The nanobody covered a surface of a nicotinamide-nucleotide amidohydrolase family protein from Pseudomonadota where an alanine-rich helix lies beside a strand and several loops, mixing nonpolar patches with polar and charged side chains. All structures and outcomes described here are computational predictions, untested by experiment.

The target sequence was: MTFDTRDLARQLGAELLQRHWRVGTAESCTGGMVAAAVTDIAGSSGWFDEGLVTYANSSKERLLQVSATLLSQYGAVSQPVVEAMVAGVLARGADLALATSGVAGPDGGTADKPVGTVWFAWGSTRGIHSEVQYFSGDRQAVRDQATIHALQGALEHLSKSTV

The starting nanobody sequence was: EVQLQASGGGLVQPGGSLRLSCAASGIIFGRTFMSWYRQAPGKQREVVATINGRDRTYYQDSVEGRFTISRDMAKNTVYLQMNSLKPEDTAVYFCNAKDYTGGLKNYWGQGTQVTVSS

Predicted complex (target, then binder):
Amino acid sequence: MTFDTRDLARQLGAELLQRHWRVGTAESCTGGMVAAAVTDIAGSSGWFDEGLVTYANSSKERLLQVSATLLSQYGAVSQPVVEAMVAGVLARGADLALATSGVAGPDGGTADKPVGTVWFAWGSTRGIHSEVQYFSGDRQAVRDQATIHALQGALEHLSKSTV
Amino acid sequence: EVQLQASGGGLVQPGGSLRLSCAASGIIFGRTFMSWYRQAPGKQREVVATINGRDRTYYQDSVEGRFTISRDMAKNTVYLQMNSLKPEDTAVYFCNAKDYTGGLKNYWGQGTQVTVSS
């Protein structure tokens, strides 16, 4: 389901250009789909900084400075980890950052984090905000919904005075 | 151990200036959001300005253009230069540091009083 992602990416780009801001992404379960939606927009090099696919926990450590202790204590699909991922993207130079980490399935779910669980975070110098969503459907449906939600949350972050 | 020591408050007339200082220890400035908050009597504590590890800044609308947040890496100190002060800027001002690397760590300094009165 991609028709909403193109419109959301266009809106995000317009908002970022007005601010002279660039967005950076850190994606786990979405596998680069958010960055792909962003770069599908002509001229996105003016408002997109970088997209990191930190699929393995070691990549989150190396690229984003997420602590190994945090990953072992809470797991990758967790509030503290996704907030640390966003902080890492901001430390790399982005003005706006977003992160996704979740269980897309069909395997990997637990009672605490069933298949369809996705943590999100968004941040800028104004602060970092996070939330969890529980999506239905198969692996692709979860990843599609997470991509849409990540873009929507980025727009909401820009519209708020404080986080 | 993180320690934050705020200073520089005082009594000033409207239109005047003050500079607040926050001496920080145990902080890696490149990974830390440093902020000034303020709390007026009977009001909630609110963020005034933030500077991140890349020297990007954020200001509350009511202070933008009048206040400047900055840092001195050699002295491990964050400053808030407050110009064109107004009675509504009267509050206790607090230095804050946030680090998310190992899960959110949120550190507060002691407050320093700023009073703007004619």
């Amino acid at each position: 389901m991609t028709f909403d992602t193109r419109d959301l990416a266009r809106q995000l780009g317009a908002e970022l250009l007005q601010r002279h801001w660039r967005v950076g992404t850190a994606e786990s379960c979405t596998g680069g789909m958010v960055a792909a939606a962003v770069t599908d927009i002509a001229g996105s090099s003016g408002w997109f900084d970088e997209g990191l696919v930190t699929y393995a926990n070691s990549s989150k450590e190396r690229l984003l400075q997420v602590s190994a202790t945090l990953l072992s204590q809470y797991g990758a699909v967790s509030q503290p980890v996704v907030e640390a991922m966003v902080a890492g993207v901001l430390a790399r130079g982005a003005d706006l950052a977003l992160a996704t980490s979740g269980v897309a399935g069909p395997d990997g779910g637990t009672a605490d984090k069933p298949v369809g669980t996705v943590w999100f975070a968004w941040g800028s110098t104004r602060g970092i905000h996070s939330e969890v969503q529980y999506f239905s459907g198969d692996r692709q449906a979860v990843r599609d919904q997470a991509t849409i939600h990540a873009l929507q949350g980025a727009l909401e972050h820009l519209s708020k005075s404080t986080v | 151990e993180v320690q934050l020591q705020a200073s520089g408050g005082g009594l000033v007339q409207p239109g005047g200036s003050l500079r607040l200082s926050c001496a920080a220890s145990g902080i890696i400035f490149g990974r830390t959001f440093m902020s000034w908050y303020r709390q007026a009597p009977g009001k909630q504590r609110e963020v005034v300005a933030t500077i991140n590890g890349r020297d990007r800044t954020y200001y509350q609308d009511s202070v933008e253009g009048r206040f400047t947040i900055s840092r001195d890496m050699a002295k491990n100190t964050v400053y808030l230069q407050m110009n064109s002060l107004k009675p509504e800027d009267t509050a206790v001002y607090f230095c804050n540091a946030k680090d998310y690397t190992g899960g959110l760590k949120n550190y507060w300094g002691q407050g320093t009083q700023v009073t703007v009165s004619s």

Residues are numbered sequentially along each chain, rather than by an antibody convention. Initially, the binder's CDR1 touched target Leu90 and Ile128, its CDR2 reached from Ala91 to Asp95 and over the Thr125 loop, and its CDR3 lay against the helix and Ser67. Each mutant was made from, and compared with, the best design so far.

Phe33Tyr/Thr57Glu/Tyr100Phe altered all three binder loops. Phe33 had rested on target Leu90 and Ile128, Thr57 had grazed Thr125, and Tyr100 had covered Glu83, Ala87 and Ile128. Predicted affinity was sharply down, and no reliable pose emerged. A hydroxyl added beside nonpolar residues may have been costly, but the mutations could not be separated.

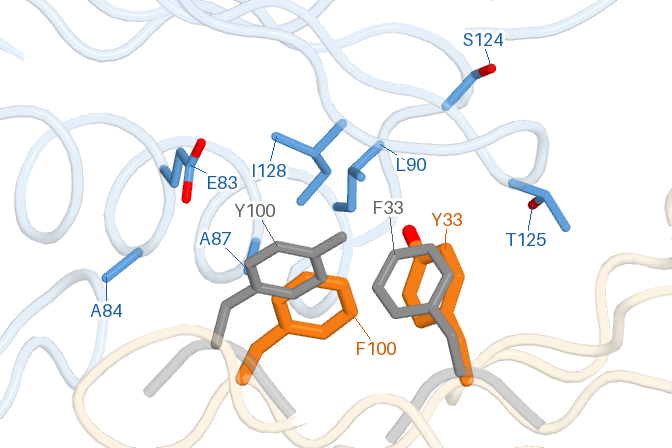
Tyr100Phe and Phe33Tyr overlaid on the earlier pose near target Ala87, Leu90 and Ile128, with old side chains gray, new ones orange and target residues blue. Here and below, any dashes link polar atoms that lie close in one sampled model; the discussion ignores those that don't recur across predictions.

In Tyr58Trp/Thr101Ser/Gly102Glu, the original Tyr58 had lain on target Thr125 and Arg126 and hydrogen-bonded to the Ser161 backbone. Thr101 had made a backbone hydrogen bond with Ser67, and Gly102 had brushed Ser67 and Leu70. With these mutations included, the binder was expected to underperform the starting design. Ser101 kept the backbone bond and Glu102 met Ser67, but Trp58 retained only Thr125, and binder Phe33 exchanged Ile128 for Ala87. The larger ring may have fitted the loop less well.

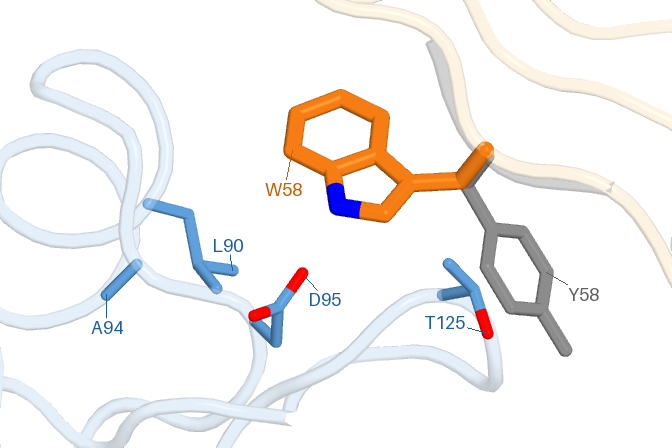
Tyr58Trp near target Asp95 and Thr125, with the old binder overlaid on the new pose.

Arg54Pro/Arg56Ile/Tyr100Asn replaced the arginine lying on target Ala91 and Gly93, the arginine paired with Asp95, and the ring over the helix. Modelled binding was greatly diminished, with no dependable pose. Removing both a salt bridge and an aromatic contact plausibly left too little to hold the binder, and proline may also have strained CDR2.

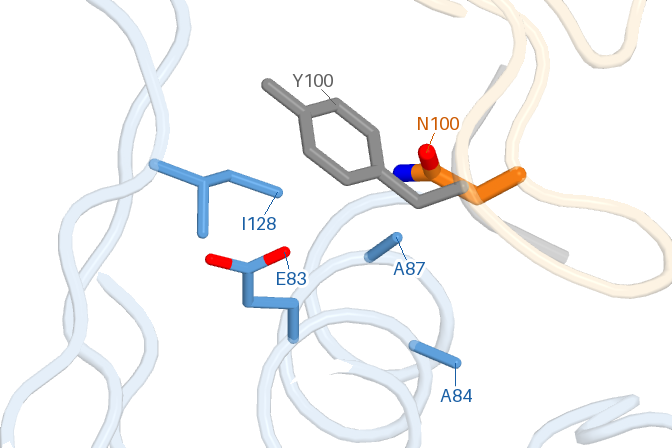
Tyr100Asn overlaid on the earlier pose beside target Glu83, Ala87 and Ile128.

Arg54Lys/Tyr100Trp changed the same contact with target Ala91 and Gly93, along with the ring on Glu83, Ala87 and Ile128. Predicted affinity was up, and this mutant became the best design so far. Lys54 lay on Arg92 and Gly93, while Trp100 kept the tyrosine's partners. Binder Phe33 gained Ser124, although Tyr58 lost its bond to Ser161. The broader indole may have covered the helix more fully, but neither mutation was tested alone.

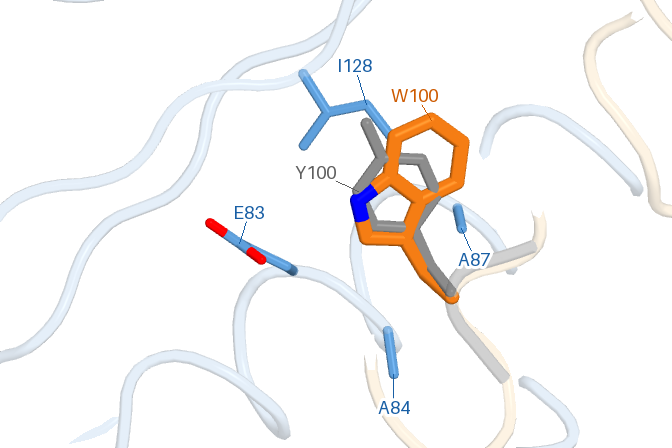
Tyr100Trp beside target Glu83, Ala84, Ala87 and Ile128.

Tyr58Glu substituted an acid for the CDR2 ring on target Thr125 and Arg126. Carrying it, the binder was predicted to fall far behind the best design so far. The pose shifted, Glu58 met Trp21, and the hydrogen bonds from binder Asn52 to Thr125 and from Thr101 to Ser67 disappeared. The ring had apparently helped to position the whole binder.

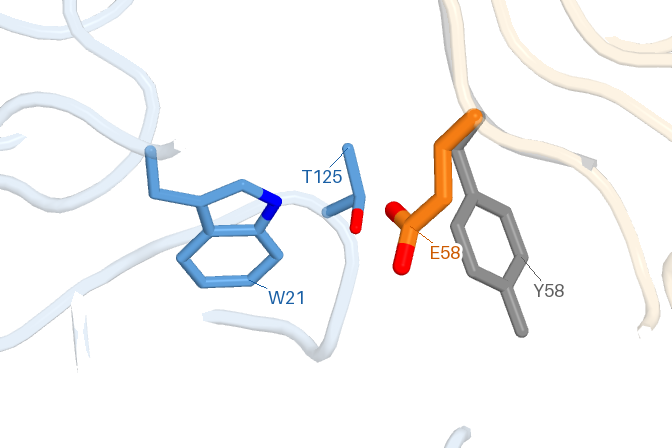
Tyr58Glu near target Trp21 and Thr125, with the old binder overlaid on the new pose.

Gly53Tyr placed a ring at a CDR2 position that had no consistent target contact. Computed binding was much weakened, and no credible pose was found. Glycine permits backbone angles that other residues resist, so the loop, with its existing neighbours, may have been unable to accommodate tyrosine.

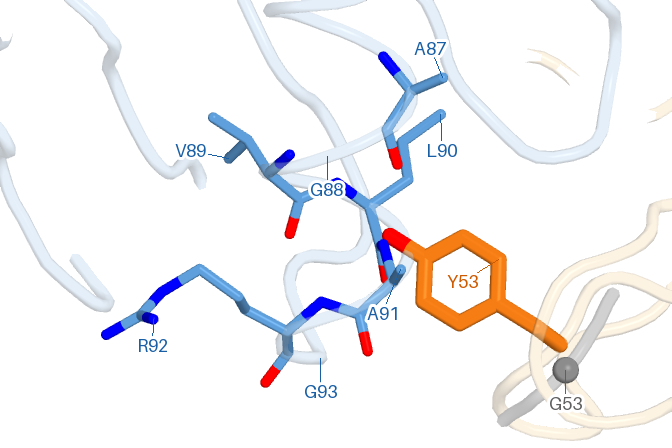
Gly53Tyr overlaid on the earlier pose near target Ala87, Leu90 and Ala91.

Gly53Tyr/Arg56Lys/Tyr58Glu changed that free glycine, the salt-bridge partner of target Asp95, and the ring on Thr125 and Arg126. Predicted affinity dropped steeply, again without a reliable pose. The mutations at 53 and 58 had each been damaging alone, so this said little about lysine.

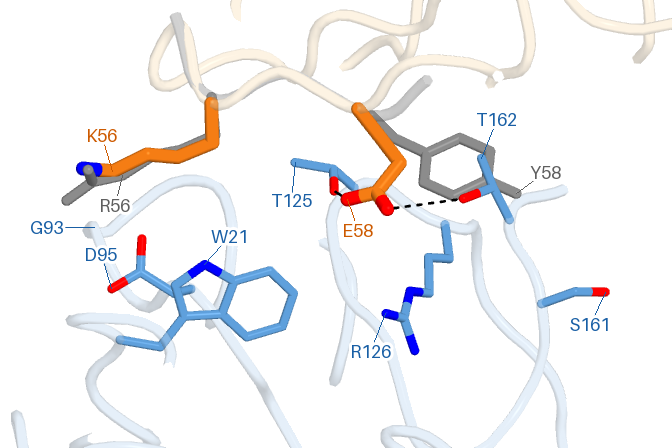
Tyr58Glu and Arg56Lys near target Asp95, Thr125 and Arg126.

Arg56Lys by itself kept the positive charge that had faced target Asp95. With this mutation, the binder was expected to lag far behind the best design so far, and its placement was uncertain. Lysine is shorter and offers fewer hydrogen-bonding directions than arginine, which may have mattered in this version of the loop.

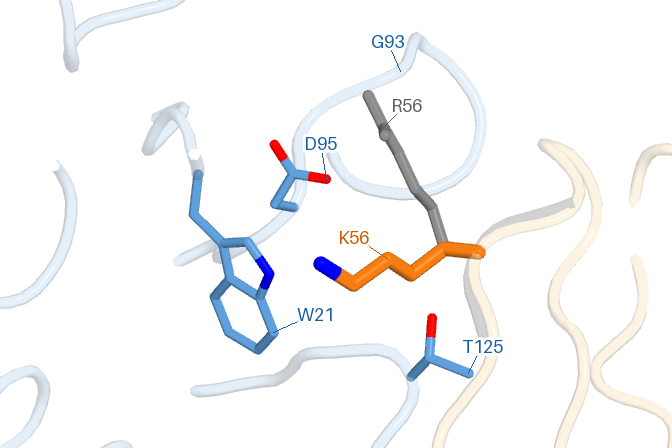
Arg56Lys overlaid on the earlier pose near target Gly93, Asp95 and Thr125.

Gly30Asp/Trp100Phe/Thr101Ser altered a CDR1 glycine grazing target Ala91, the indole on Glu83, Ala87 and Ile128, and the backbone partner of Ser67. Modelled binding was severely reduced, and no convincing pose remained. Ser101 had preserved its backbone bond in an earlier mutant, making the smaller ring or the new charge near Ala91 the likelier cause.

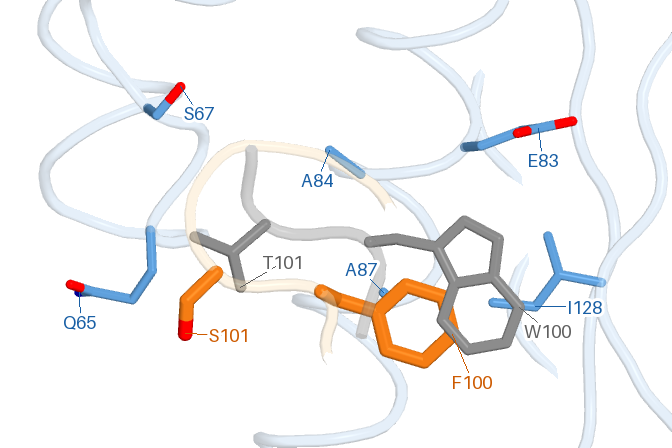
Trp100Phe and Thr101Ser overlaid on the earlier pose near target Ser67, Glu83 and Ile128.

Arg56Tyr/Gly103Met replaced the arginine paired with target Asp95 and a CDR3 glycine lightly touching Leu70 and Pro80. Predicted affinity was far lower, with no trustworthy pose. Tyrosine cannot form a salt bridge, and methionine may also have crowded CDR3.

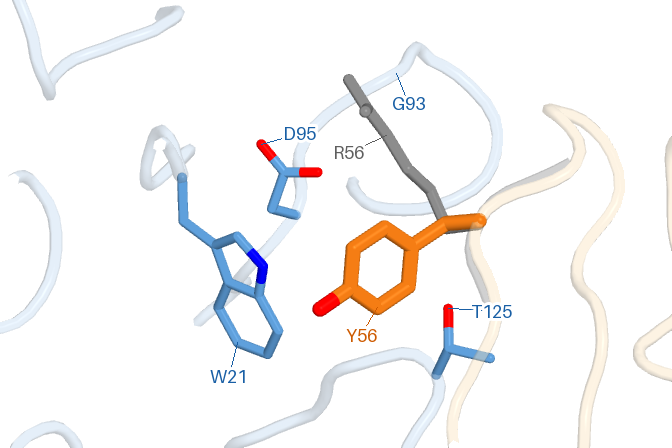
Arg56Tyr overlaid on the earlier pose near target Asp95 and Thr125.

Asn52Gly/Gly53Tyr/Arg56Lys changed the asparagine hydrogen-bonded to target Thr125, the uncontacted glycine beside it, and the partner of Asp95. With all three included, the binder was predicted to outbind the best design so far, and it took that place. Gly52 only skimmed Thr125, but Tyr53 settled on Ala87, Leu90 and Ala91, while binder Phe33 left Leu90. Lys56 kept the salt bridge. Since Gly53Tyr and Arg56Lys had each fared badly alone, the new glycine may have supplied room or flexibility for both, although it was never tested separately.

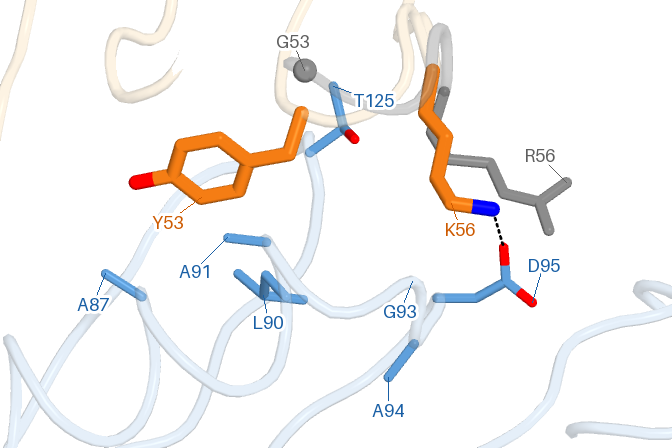
Arg56Lys and Gly53Tyr beside target Ala87, Leu90, Ala91 and Asp95.

Tyr58Glu was then applied to the remodelled loop, where the tyrosine touched target Thr125, Arg126 and Thr162 and again bonded to the Ser161 backbone. Computed binding was greatly diminished. Glu58 contacted Trp21, Thr125 and Arg126 but lost Ser161 and Thr162, while binder Phe33 regained Leu90 and Trp100 left Ala87. Even beside an arginine, a carboxylate seemed a poor substitute for the ring's flat surface.

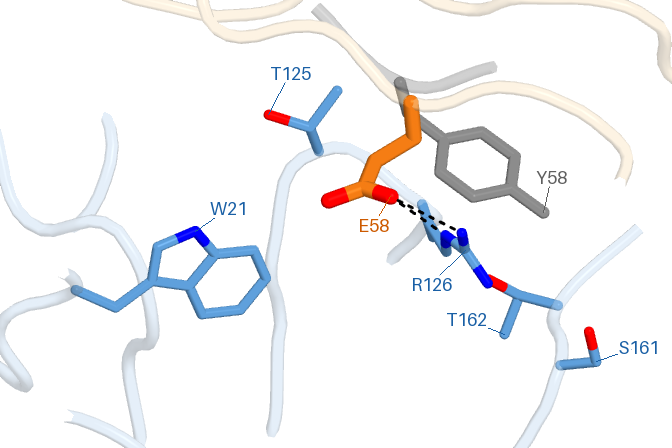
Tyr58Glu among target Trp21, Thr125, Arg126 and Thr162.

Tyr53Phe/Thr57Glu/Tyr58Arg altered the ring on target Ala87, Leu90 and Ala91, the threonine grazing Thr125, and the ring spanning Thr125, Arg126 and Thr162. Predicted affinity fell heavily, and no pose was dependable. Arg58 would have brought a like charge near Arg126, though the other mutations may have contributed.

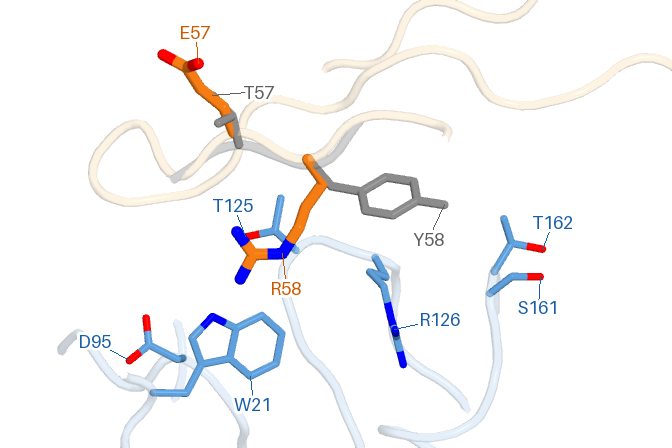
Tyr58Arg and Thr57Glu overlaid on the earlier pose near target Thr125, Arg126 and Thr162.

Gly102Leu added a side chain where CDR3 had only brushed target Ser67 and Leu70. With leucine present, the binder was expected to perform far below the best design so far, and it had no reliable pose. The branched aliphatic group may have suited this partly polar edge poorly.

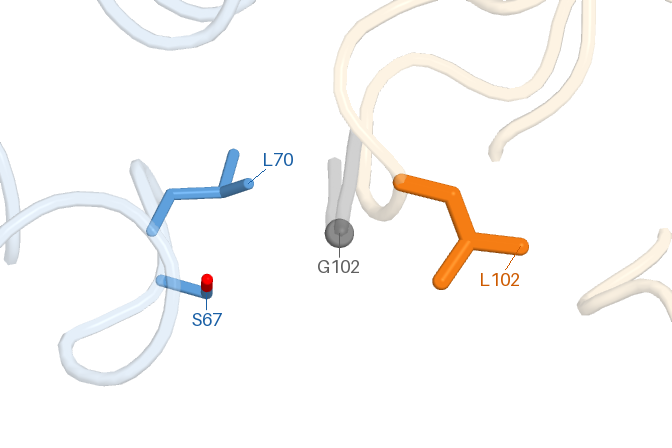
Gly102Leu near target Ser67 and Leu70.

Thr50Val/Tyr58Lys/Gly102Pro replaced a threonine resting on target Thr125, the ring on Thr125, Arg126 and Thr162, and the glycine near Ser67. Modelled binding was much poorer, with the placement unresolved. Loss of the ring at 58 was again a plausible cause, as was proline stiffening CDR3.

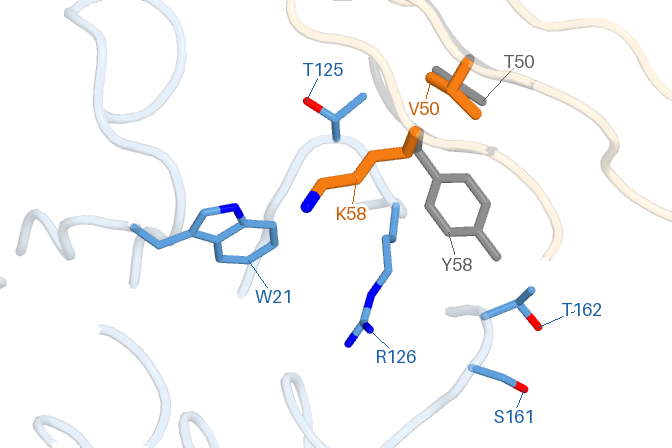
Tyr58Lys and Thr50Val overlaid on the earlier pose near target Thr125 and Arg126.

Arg31Tyr/Phe33Val/Gly52Ser changed an arginine glancing off target Gln65, the ring now on Ser124 and Thr125, and the glycine skimming Thr125. Predicted affinity was strongly down, and no credible pose emerged. Valine may have left a gap, or serine may have removed the freedom that Tyr53 seemed to need.

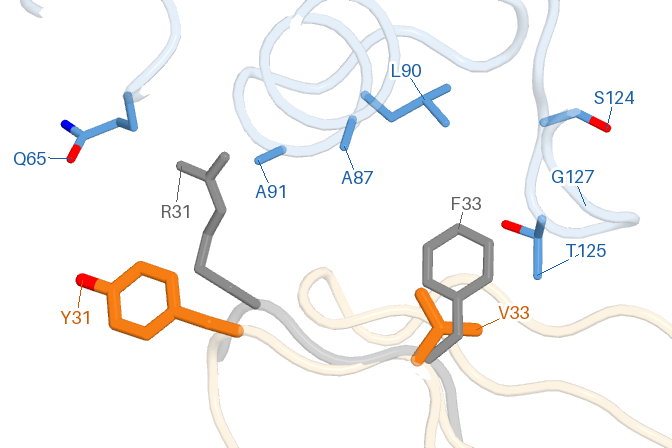
Phe33Val and Arg31Tyr overlaid on the earlier pose near target Gln65, Ser124 and Thr125.

Gly102Tyr introduced a ring at the glycine that brushed target Ser67 and Leu70. With it included, the binder was predicted to surpass the best design so far, and the mutation was retained. Tyr102 lay against Ser67. A flat ring with a polar tip may suit this edge, although that contact does not explain why tyrosine differed so much from leucine.

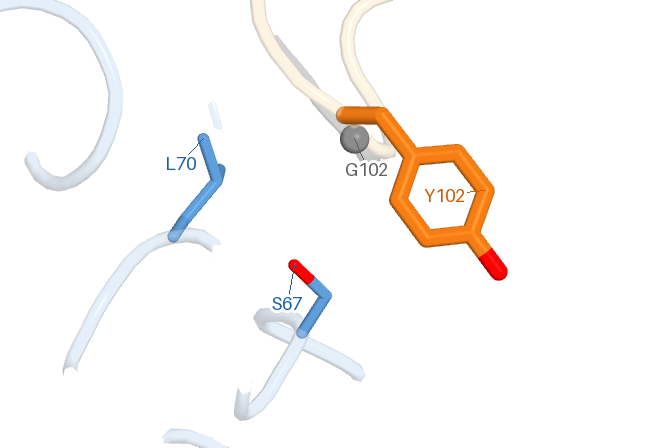
Gly102Tyr near target Ser67 and Leu70.

Lys56Asn exchanged the salt-bridge partner of target Asp95 for a short, neutral amide. Computed binding was greatly diminished. Asn56 rested on Thr125 instead, and binder Thr50 lost its own contact there. Asparagine presumably lacked both the reach and the charge to engage Asp95.

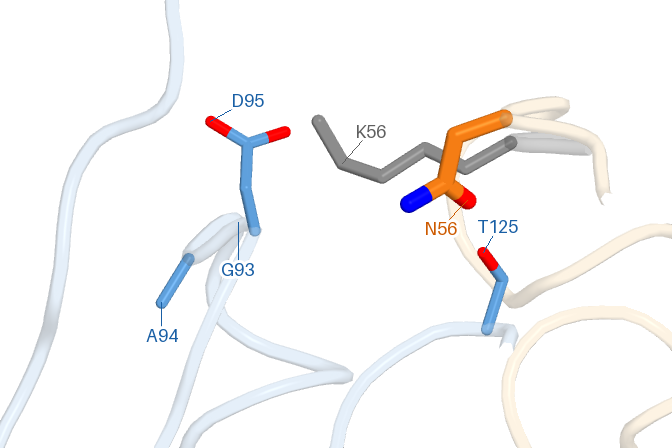
Lys56Asn near target Asp95 and Thr125.

The best design overall carried Asn52Gly/Gly53Tyr/Arg54Lys/Arg56Lys/Tyr100Trp/Gly102Tyr. It had a confidently modelled interface and was predicted to bind far better than the starting nanobody.

Its sequence was: EVQLQASGGGLVQPGGSLRLSCAASGIIFGRTFMSWYRQAPGKQREVVATIGYKDKTYYQDSVEGRFTISRDMAKNTVYLQMNSLKPEDTAVYFCNAKDWTYGLKNYWGQGTQVTVSS

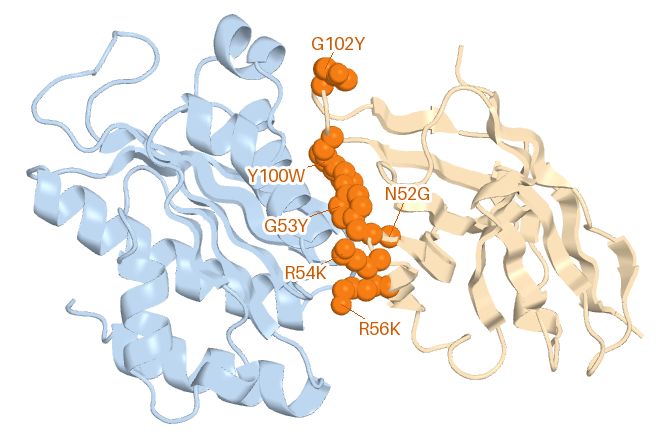
The final complex, with the target pale blue, the binder pale orange and side chains that differ from the start shown as orange spheres.

The predictions favored a binder that spreads aromatic rings across this surface while pairing a positive charge with target Asp95. Tyr53 covered the nonpolar patch of Ala87, Leu90 and Ala91, but succeeded only alongside Gly52 and Lys56. Trp100 lay on Glu83 and Ile128, Tyr102 on Ser67, and Tyr58 on Thr125, Arg126 and Thr162. Binder Phe33 and Thr50 completed the packing around Thr125, and Lys54 rested on Gly93. Position 56 called for a long, basic side chain, with the choice of arginine or lysine apparently depending on the surrounding loop.

The predictions disfavored neutral residues at binder position 56, leucine at 102, and every tested replacement of Tyr58, most clearly glutamate. Smaller side chains at 33 and 100 also appeared only in poorer mutants, though always with other mutations. Above all, they favored treating CDR2 as a unit, with a ring at 53 accompanied by a glycine at 52.